User: The target is a DUF6429 domain-containing protein from Bacillota: MRNPNQAVEELTLILMYLTRYNETLIPGYPDDIRSLKGYSFSAINKLANDELIYQGKHPSKSKYISFSDEGIQRAQELLNEYNIADWKNGE

The starting nanobody, numbered sequentially, is: QVQLVESGGGLVQAGGSLRLSCAASGFIFRILSMRWYRQAPGKEREWVAAIYSKTGDTYYADSVKGRFTISRDNAKNTVYLQMNSLKPEDTAVYYCNVNQKIPPEGIESYWGQGTQVTVSA

Advisor: All structures and outcomes here come from a prediction model and may not reflect real binding.

User: In the first round, is p.Tyr52Phe with p.Asn97Leu a predicted downgrade from the start?

Advisor: Yes, a downgrade. These mutations remove polar groups from the binder's CDR2 and CDR3. Neither design docks convincingly, so contacts cannot explain the difference.

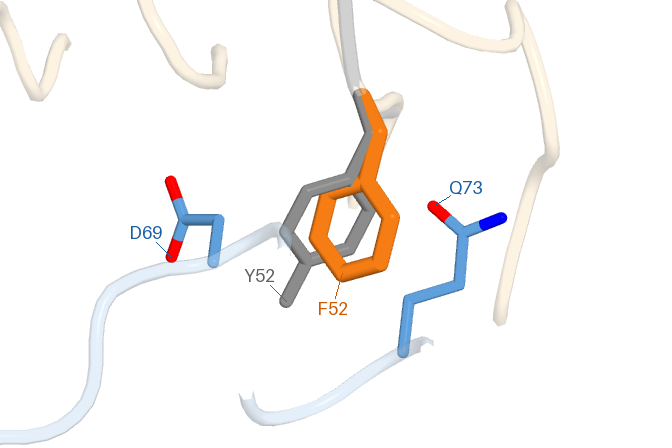
Overlay of p.Tyr52Phe near target Asp69 and Gln73, with old side chains gray, new ones orange and target residues blue. These views use one predicted model apiece and draw its polar contacts as dashes; the text counts only contacts that most of the models share.

User: Is complex formation favoured by p.Arg35Tyr with p.Asn99Leu?

Advisor: Disfavoured, the model suggests. CDR1 loses a positive charge and CDR3 an amide, and the binder's placement remains uncertain.

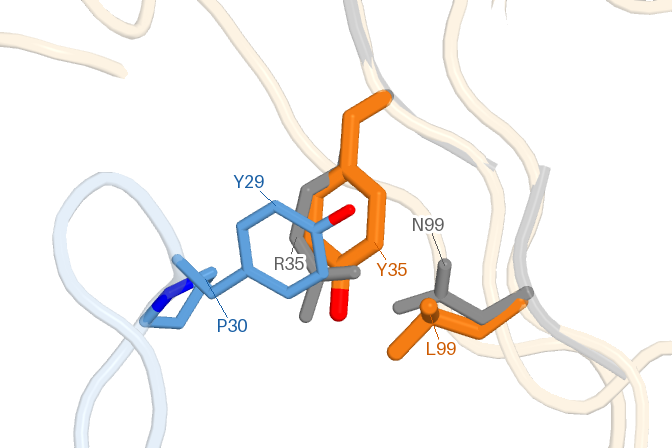
Overlay of p.Arg35Tyr and p.Asn99Leu near target Tyr29 and Pro30.

User: Before I order p.Tyr59Trp with p.Asn99Ser, do they hurt binding?

Advisor: Yes, predicted binding suffers. A CDR2 ring grows and a CDR3 side chain shortens, with no reliable contacts to interpret.

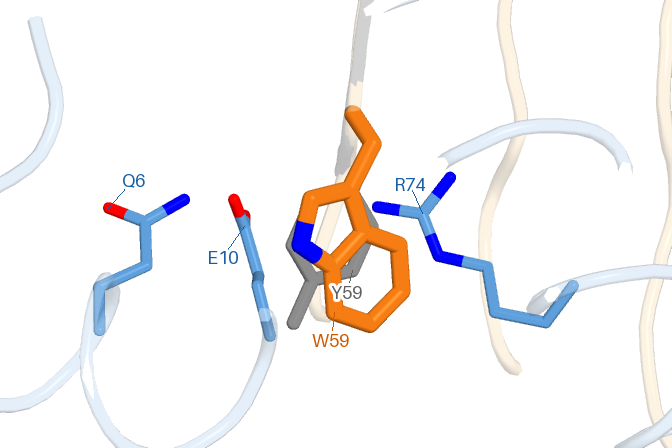
Overlay of p.Tyr59Trp near target Gln6, Glu10 and Arg74.

User: Should p.Tyr52Arg with p.Tyr59Asp count as a downgrade?

Advisor: Yes, a predicted downgrade. Charges replace these CDR2 rings, and the complex stays too uncertain to say why that fares worse.

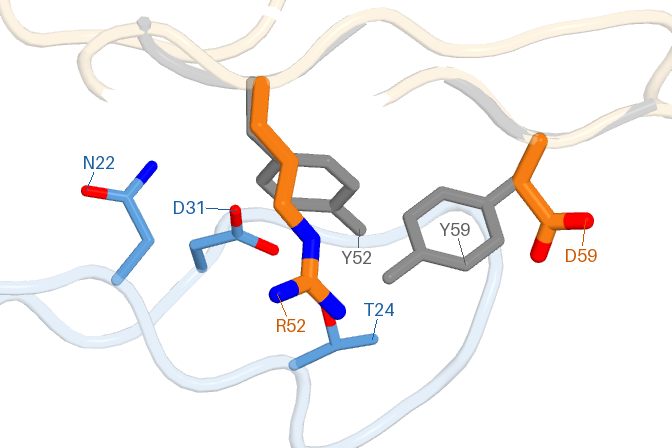
Overlay of p.Tyr52Arg and p.Tyr59Asp near target Asn22, Thr24 and Asp31.

User: Do p.Ser33Lys and p.Asn97His favour the complex?

Advisor: They are predicted to disfavour it. Larger side chains in CDR1 and CDR3 yield no dependable docking, and the starting design remains the current lead.

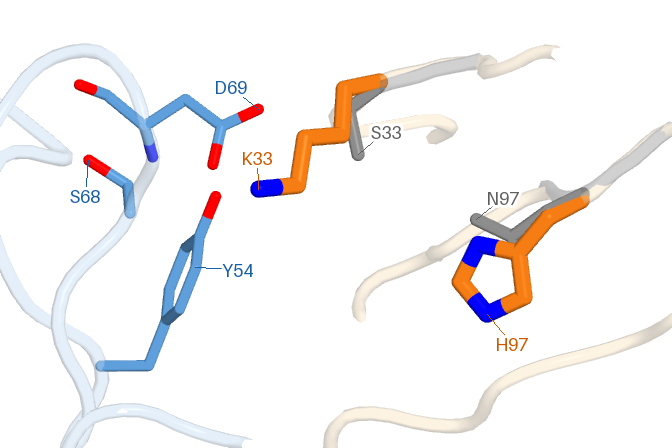
Overlay of p.Ser33Lys and p.Asn97His near target Tyr54, Ser68 and Asp69.

User: Would p.Glu105Pro with p.Gly106Arg hurt binding?

Advisor: No, they help in the prediction, and this becomes the current lead. A credible pose emerges, though neither CDR3 residue consistently touches the target. Perhaps the loop stiffens, or its more positive charge suits an acidic surface.

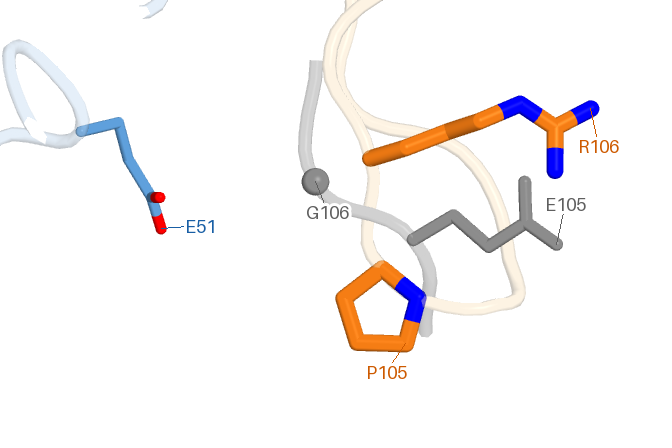
Close-up of p.Glu105Pro and p.Gly106Arg with target Glu51.

User: Is p.Leu32Ser with p.Ile107Ser a step down from the current lead?

Advisor: Yes, a large predicted one. In the lead, CDR1's Leu32 grazes target Glu51, while CDR3's Ile107 rests against Glu51 and Glu70. The variant has no reliable pose, possibly because serines offer less nonpolar surface.

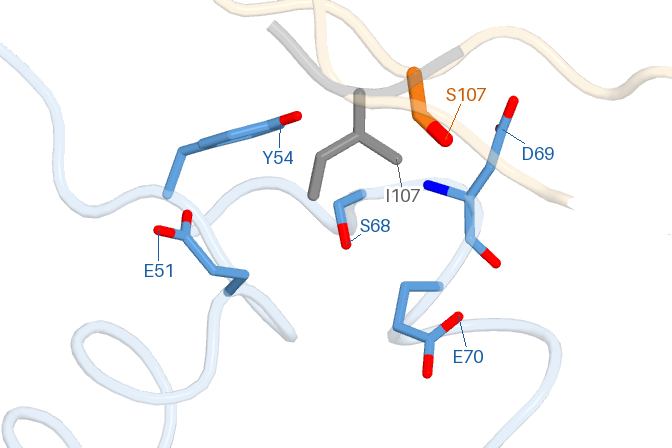
Overlay of p.Ile107Ser near target Glu51, Asp69 and Glu70.

User: Is association favoured by p.Leu32Ser with p.Pro104Glu?

Advisor: Strongly disfavoured in the model, with docking again uncertain. The binder's Pro104 has no persistent target contact to lose. The shared mutation casts suspicion on Ser32, although leucine's light touch on target Glu51 hardly explains so large a drop.

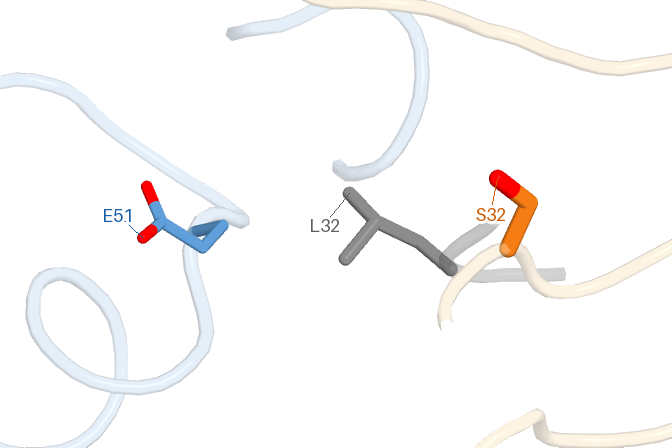
Overlay of p.Leu32Ser near target Glu51.

User: Before ordering p.Asp57Ser with p.Gln100Glu, should I expect weaker binding?

Advisor: No, predicted binding improves, and both carry forward. CDR2's Ser57 brushes target Lys46, where aspartate had no stable contact; CDR3 position 100 engages nothing steadily before or after.

The pose also shifts. Binder Arg30 gains a salt bridge to target Glu51, while binder Arg35 packs against target Glu77 and Tyr37 hydrogen-bonds to it. The binder gives up hydrogen bonds from Arg35 to Gln73 and Tyr52 to Glu77, plus Trp47's packing against Asn80. This rearrangement may underlie the gain, but neither mutation can be credited alone.

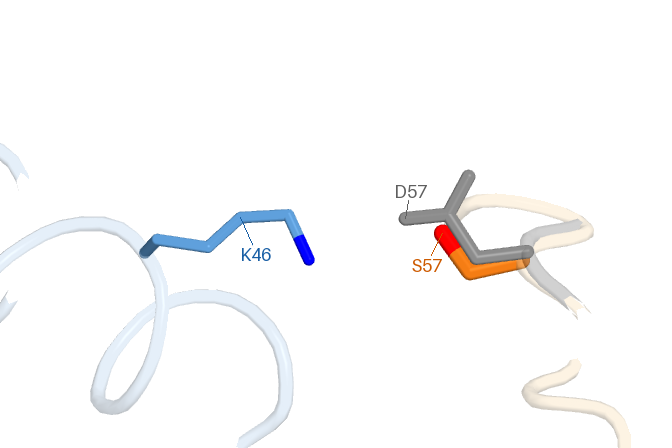
Overlay of p.Asp57Ser near target Lys46.

User: Does p.Leu32Ser with p.Glu108Ile amount to a downgrade?

Advisor: Yes, a steep one in the model, leaving no trustworthy pose. The lead's Leu32 now lies against target Glu51 and Glu70, whereas CDR3's Glu108 has no lasting contact. Leucine plausibly covers the glutamates' hydrocarbon stems, which serine cannot.

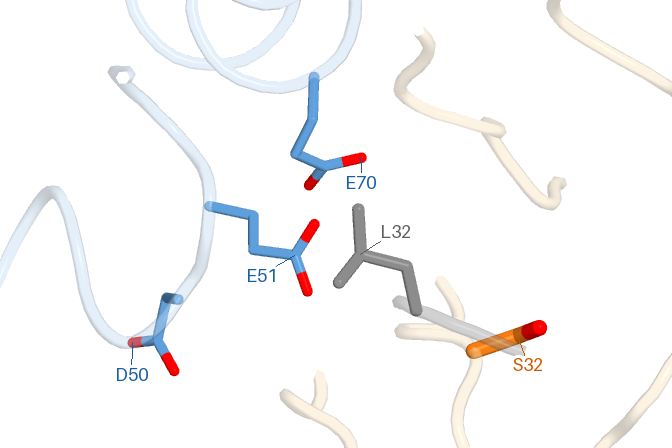
Overlay of p.Leu32Ser near target Asp50, Glu51 and Glu70.

User: On this lead, do p.Leu32Ser and p.Ile107Ser favour the complex?

Advisor: They are predicted to disfavour it heavily. Both replace packing side chains, Leu32 against target Glu51 and Glu70 and Ile107 against Asp69 and Glu70, and convincing docking disappears.

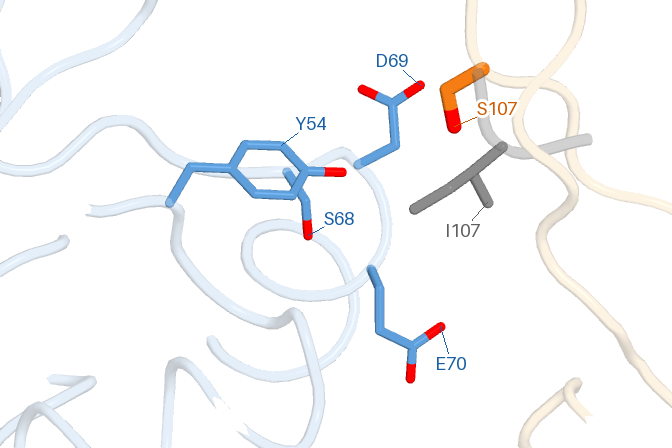
Overlay of p.Ile107Ser near target Asp69 and Glu70.

User: Would p.Pro103Ser with p.Ile107Ser harm binding?

Advisor: No, the prediction is essentially neutral, so the lead stays. Binder position 103 has no steady contact either way. Ser107 trades isoleucine's packing for a backbone hydrogen bond to target Asp69, and binder Pro105 bonds to that residue backbone to backbone. These may offset the loss of Arg30's salt bridge to target Glu51 and Tyr52's packing against target Asp50. Tolerating Ser107 here further implicates Ser32 in the earlier drops.

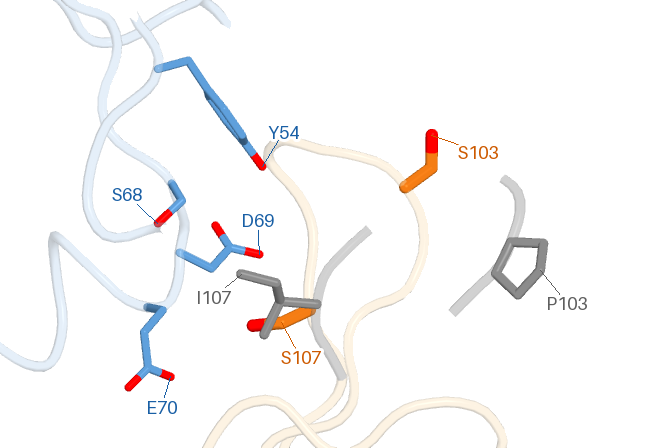
Close-up of p.Pro103Ser and p.Ile107Ser with target Asp69 and Glu70.

User: Is p.Leu32Ser with p.Pro104Glu a downgrade on this background?

Advisor: Yes, a severe predicted downgrade, with no settled pose. Of the replaced residues, only Leu32 has steady contacts, against target Glu51 and Glu70, making it the likelier loss.

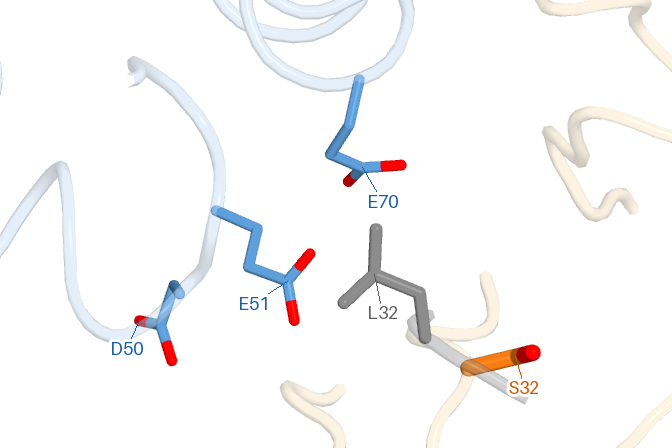
Overlay of p.Leu32Ser near target Asp50, Glu51 and Glu70.

User: Is complex formation favoured by p.Leu32Tyr with p.Ser33Arg?

Advisor: Sharply disfavoured, according to the model. In the lead, Ser33 hydrogen-bonds to target Glu70 beside Leu32's packing. Docking becomes unreliable, perhaps because the larger residues crowd this spot despite arginine's complementary charge.

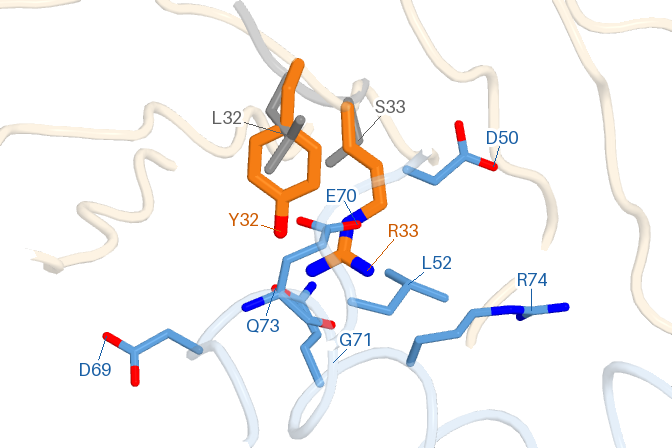
Overlay of p.Leu32Tyr and p.Ser33Arg near target Asp50, Glu70 and Gln73.

User: Before I order p.Ser53Thr with p.Pro104Glu, do they hurt binding?

Advisor: No, they are predicted to help, giving a new current lead. Neither position, in CDR2 and CDR3 respectively, steadily touches the target before or after, so contacts leave the gain unexplained. Glu104 is acceptable here, which again points to Ser32 in their earlier pairings.

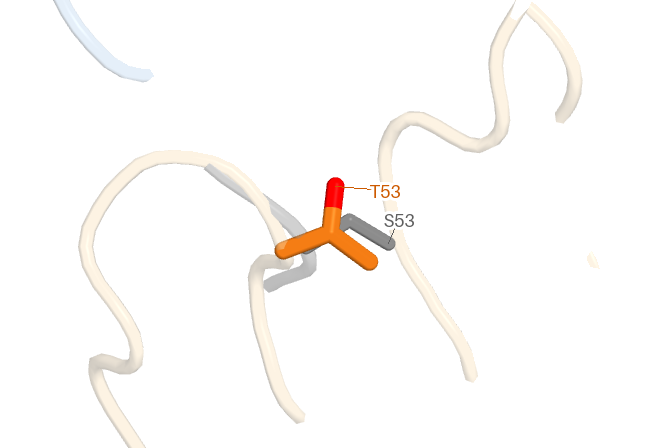
Close-up of p.Ser53Thr, with no target residue close enough to draw.

User: Should p.Arg35Lys with p.Tyr52Asn be considered a downgrade?

Advisor: Yes, a major predicted one, and the pose becomes uncertain. The lead's Arg35 forms salt bridges with target Glu70 and Glu77 and packs against Gln73 and Glu77. Its Tyr52 lies against target Asp50, Leu52 and Glu70, also hydrogen-bonding to Glu70. Lysine keeps the charge but may not span both acids, and asparagine lacks the ring's broad surface.

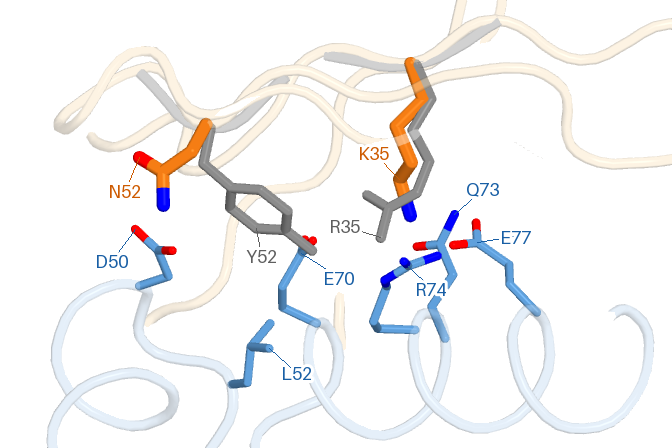
Overlay of p.Arg35Lys and p.Tyr52Asn near target Leu52, Glu70 and Glu77.

User: Do p.Leu32Ile and p.Asn99Ile favour association?

Advisor: The model strongly disfavours it and finds no convincing placement. The lead's Asn99 hydrogen-bonds to target Glu70 and Gln73, which isoleucine's side chain cannot do. Different branching at binder position 32 might also disturb packing against Glu51 and Glu70.

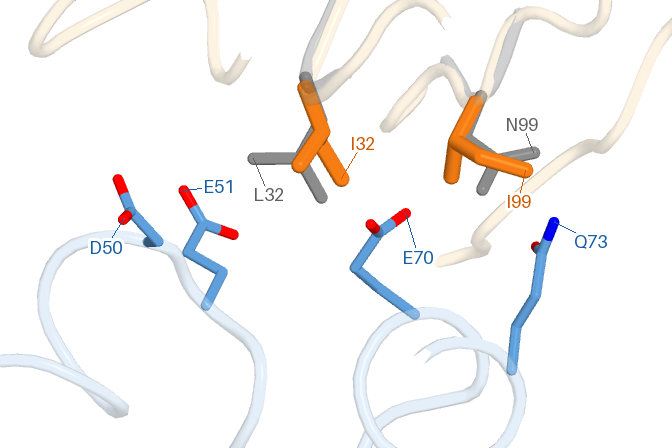
Overlay of p.Leu32Ile and p.Asn99Ile near target Glu51, Glu70 and Gln73.

User: Would p.Glu104Pro with p.Ile107Gly hurt binding?

Advisor: Yes, predicted binding suffers greatly, and docking turns unreliable. Glu104 has no steady contact, and earlier leads dock with proline there, so Gly107 is the likelier cause. It removes isoleucine's packing against target Glu70 and may loosen CDR3 more than the tolerated serine does.

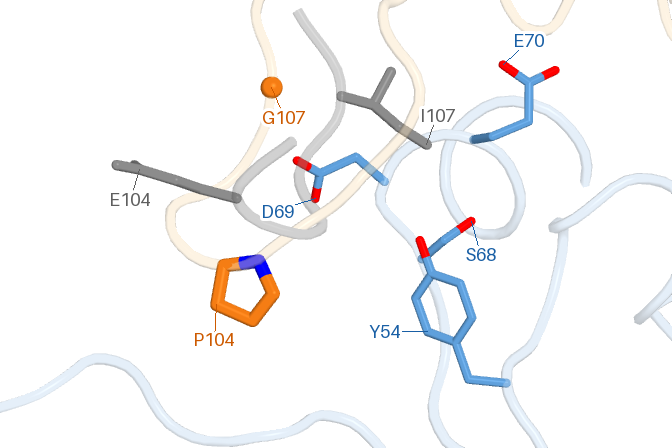
Overlay of p.Glu104Pro and p.Ile107Gly near target Asp69 and Glu70.

User: Which design is best overall, and what does this target want?

Advisor: The best carries p.Ser53Thr, p.Asp57Ser, p.Gln100Glu, p.Pro104Glu, p.Glu105Pro and p.Gly106Arg. It is predicted to be far better than the start, with moderate confidence in the interface.

Its sequence is: QVQLVESGGGLVQAGGSLRLSCAASGFIFRILSMRWYRQAPGKEREWVAAIYTKTGSTYYADSVKGRFTISRDNAKNTVYLQMNSLKPEDTAVYYCNVNEKIPEPRIESYWGQGTQVTVSA

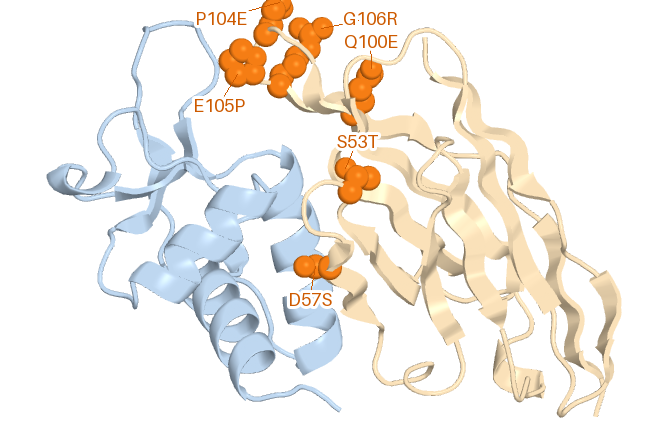
The whole complex, target pale blue and binder pale orange, with mutated side chains as orange spheres.

The predictions favour a binder that meets an acidic, largely helical surface centred on target Glu70 with positive charges, hydrogen bonds and close packing. Binder Arg35 bridges Glu70 and Glu77, while Arg30 and Lys101 pair with Glu51. Small polar residues supply hydrogen bonds: binder Ser33 and Asn99 to Glu70, and Asn97 and Asn99 to Gln73. Binder Leu32, Tyr52 and Ile107 pack around Glu70.

Further out, CDR2's Lys54 and Thr55 hydrogen-bond to target Asn49 and Asp50, respectively, and Ser57 and Tyr59 to Lys46. In the framework, Tyr37 bonds to target Gln73 and Glu77, and Trp47 lies against Arg74, Glu77 and Glu81.

Since every round pairs mutations, individual preferences are inferred. The predictions argue against replacing Leu32, enlarging Ser33, substituting Arg35 or Tyr52, making positions 97 or 99 nonpolar, and putting glycine at 107. They favour keeping that core and varying nearby loop positions with little direct target contact, where all the retained mutations lie.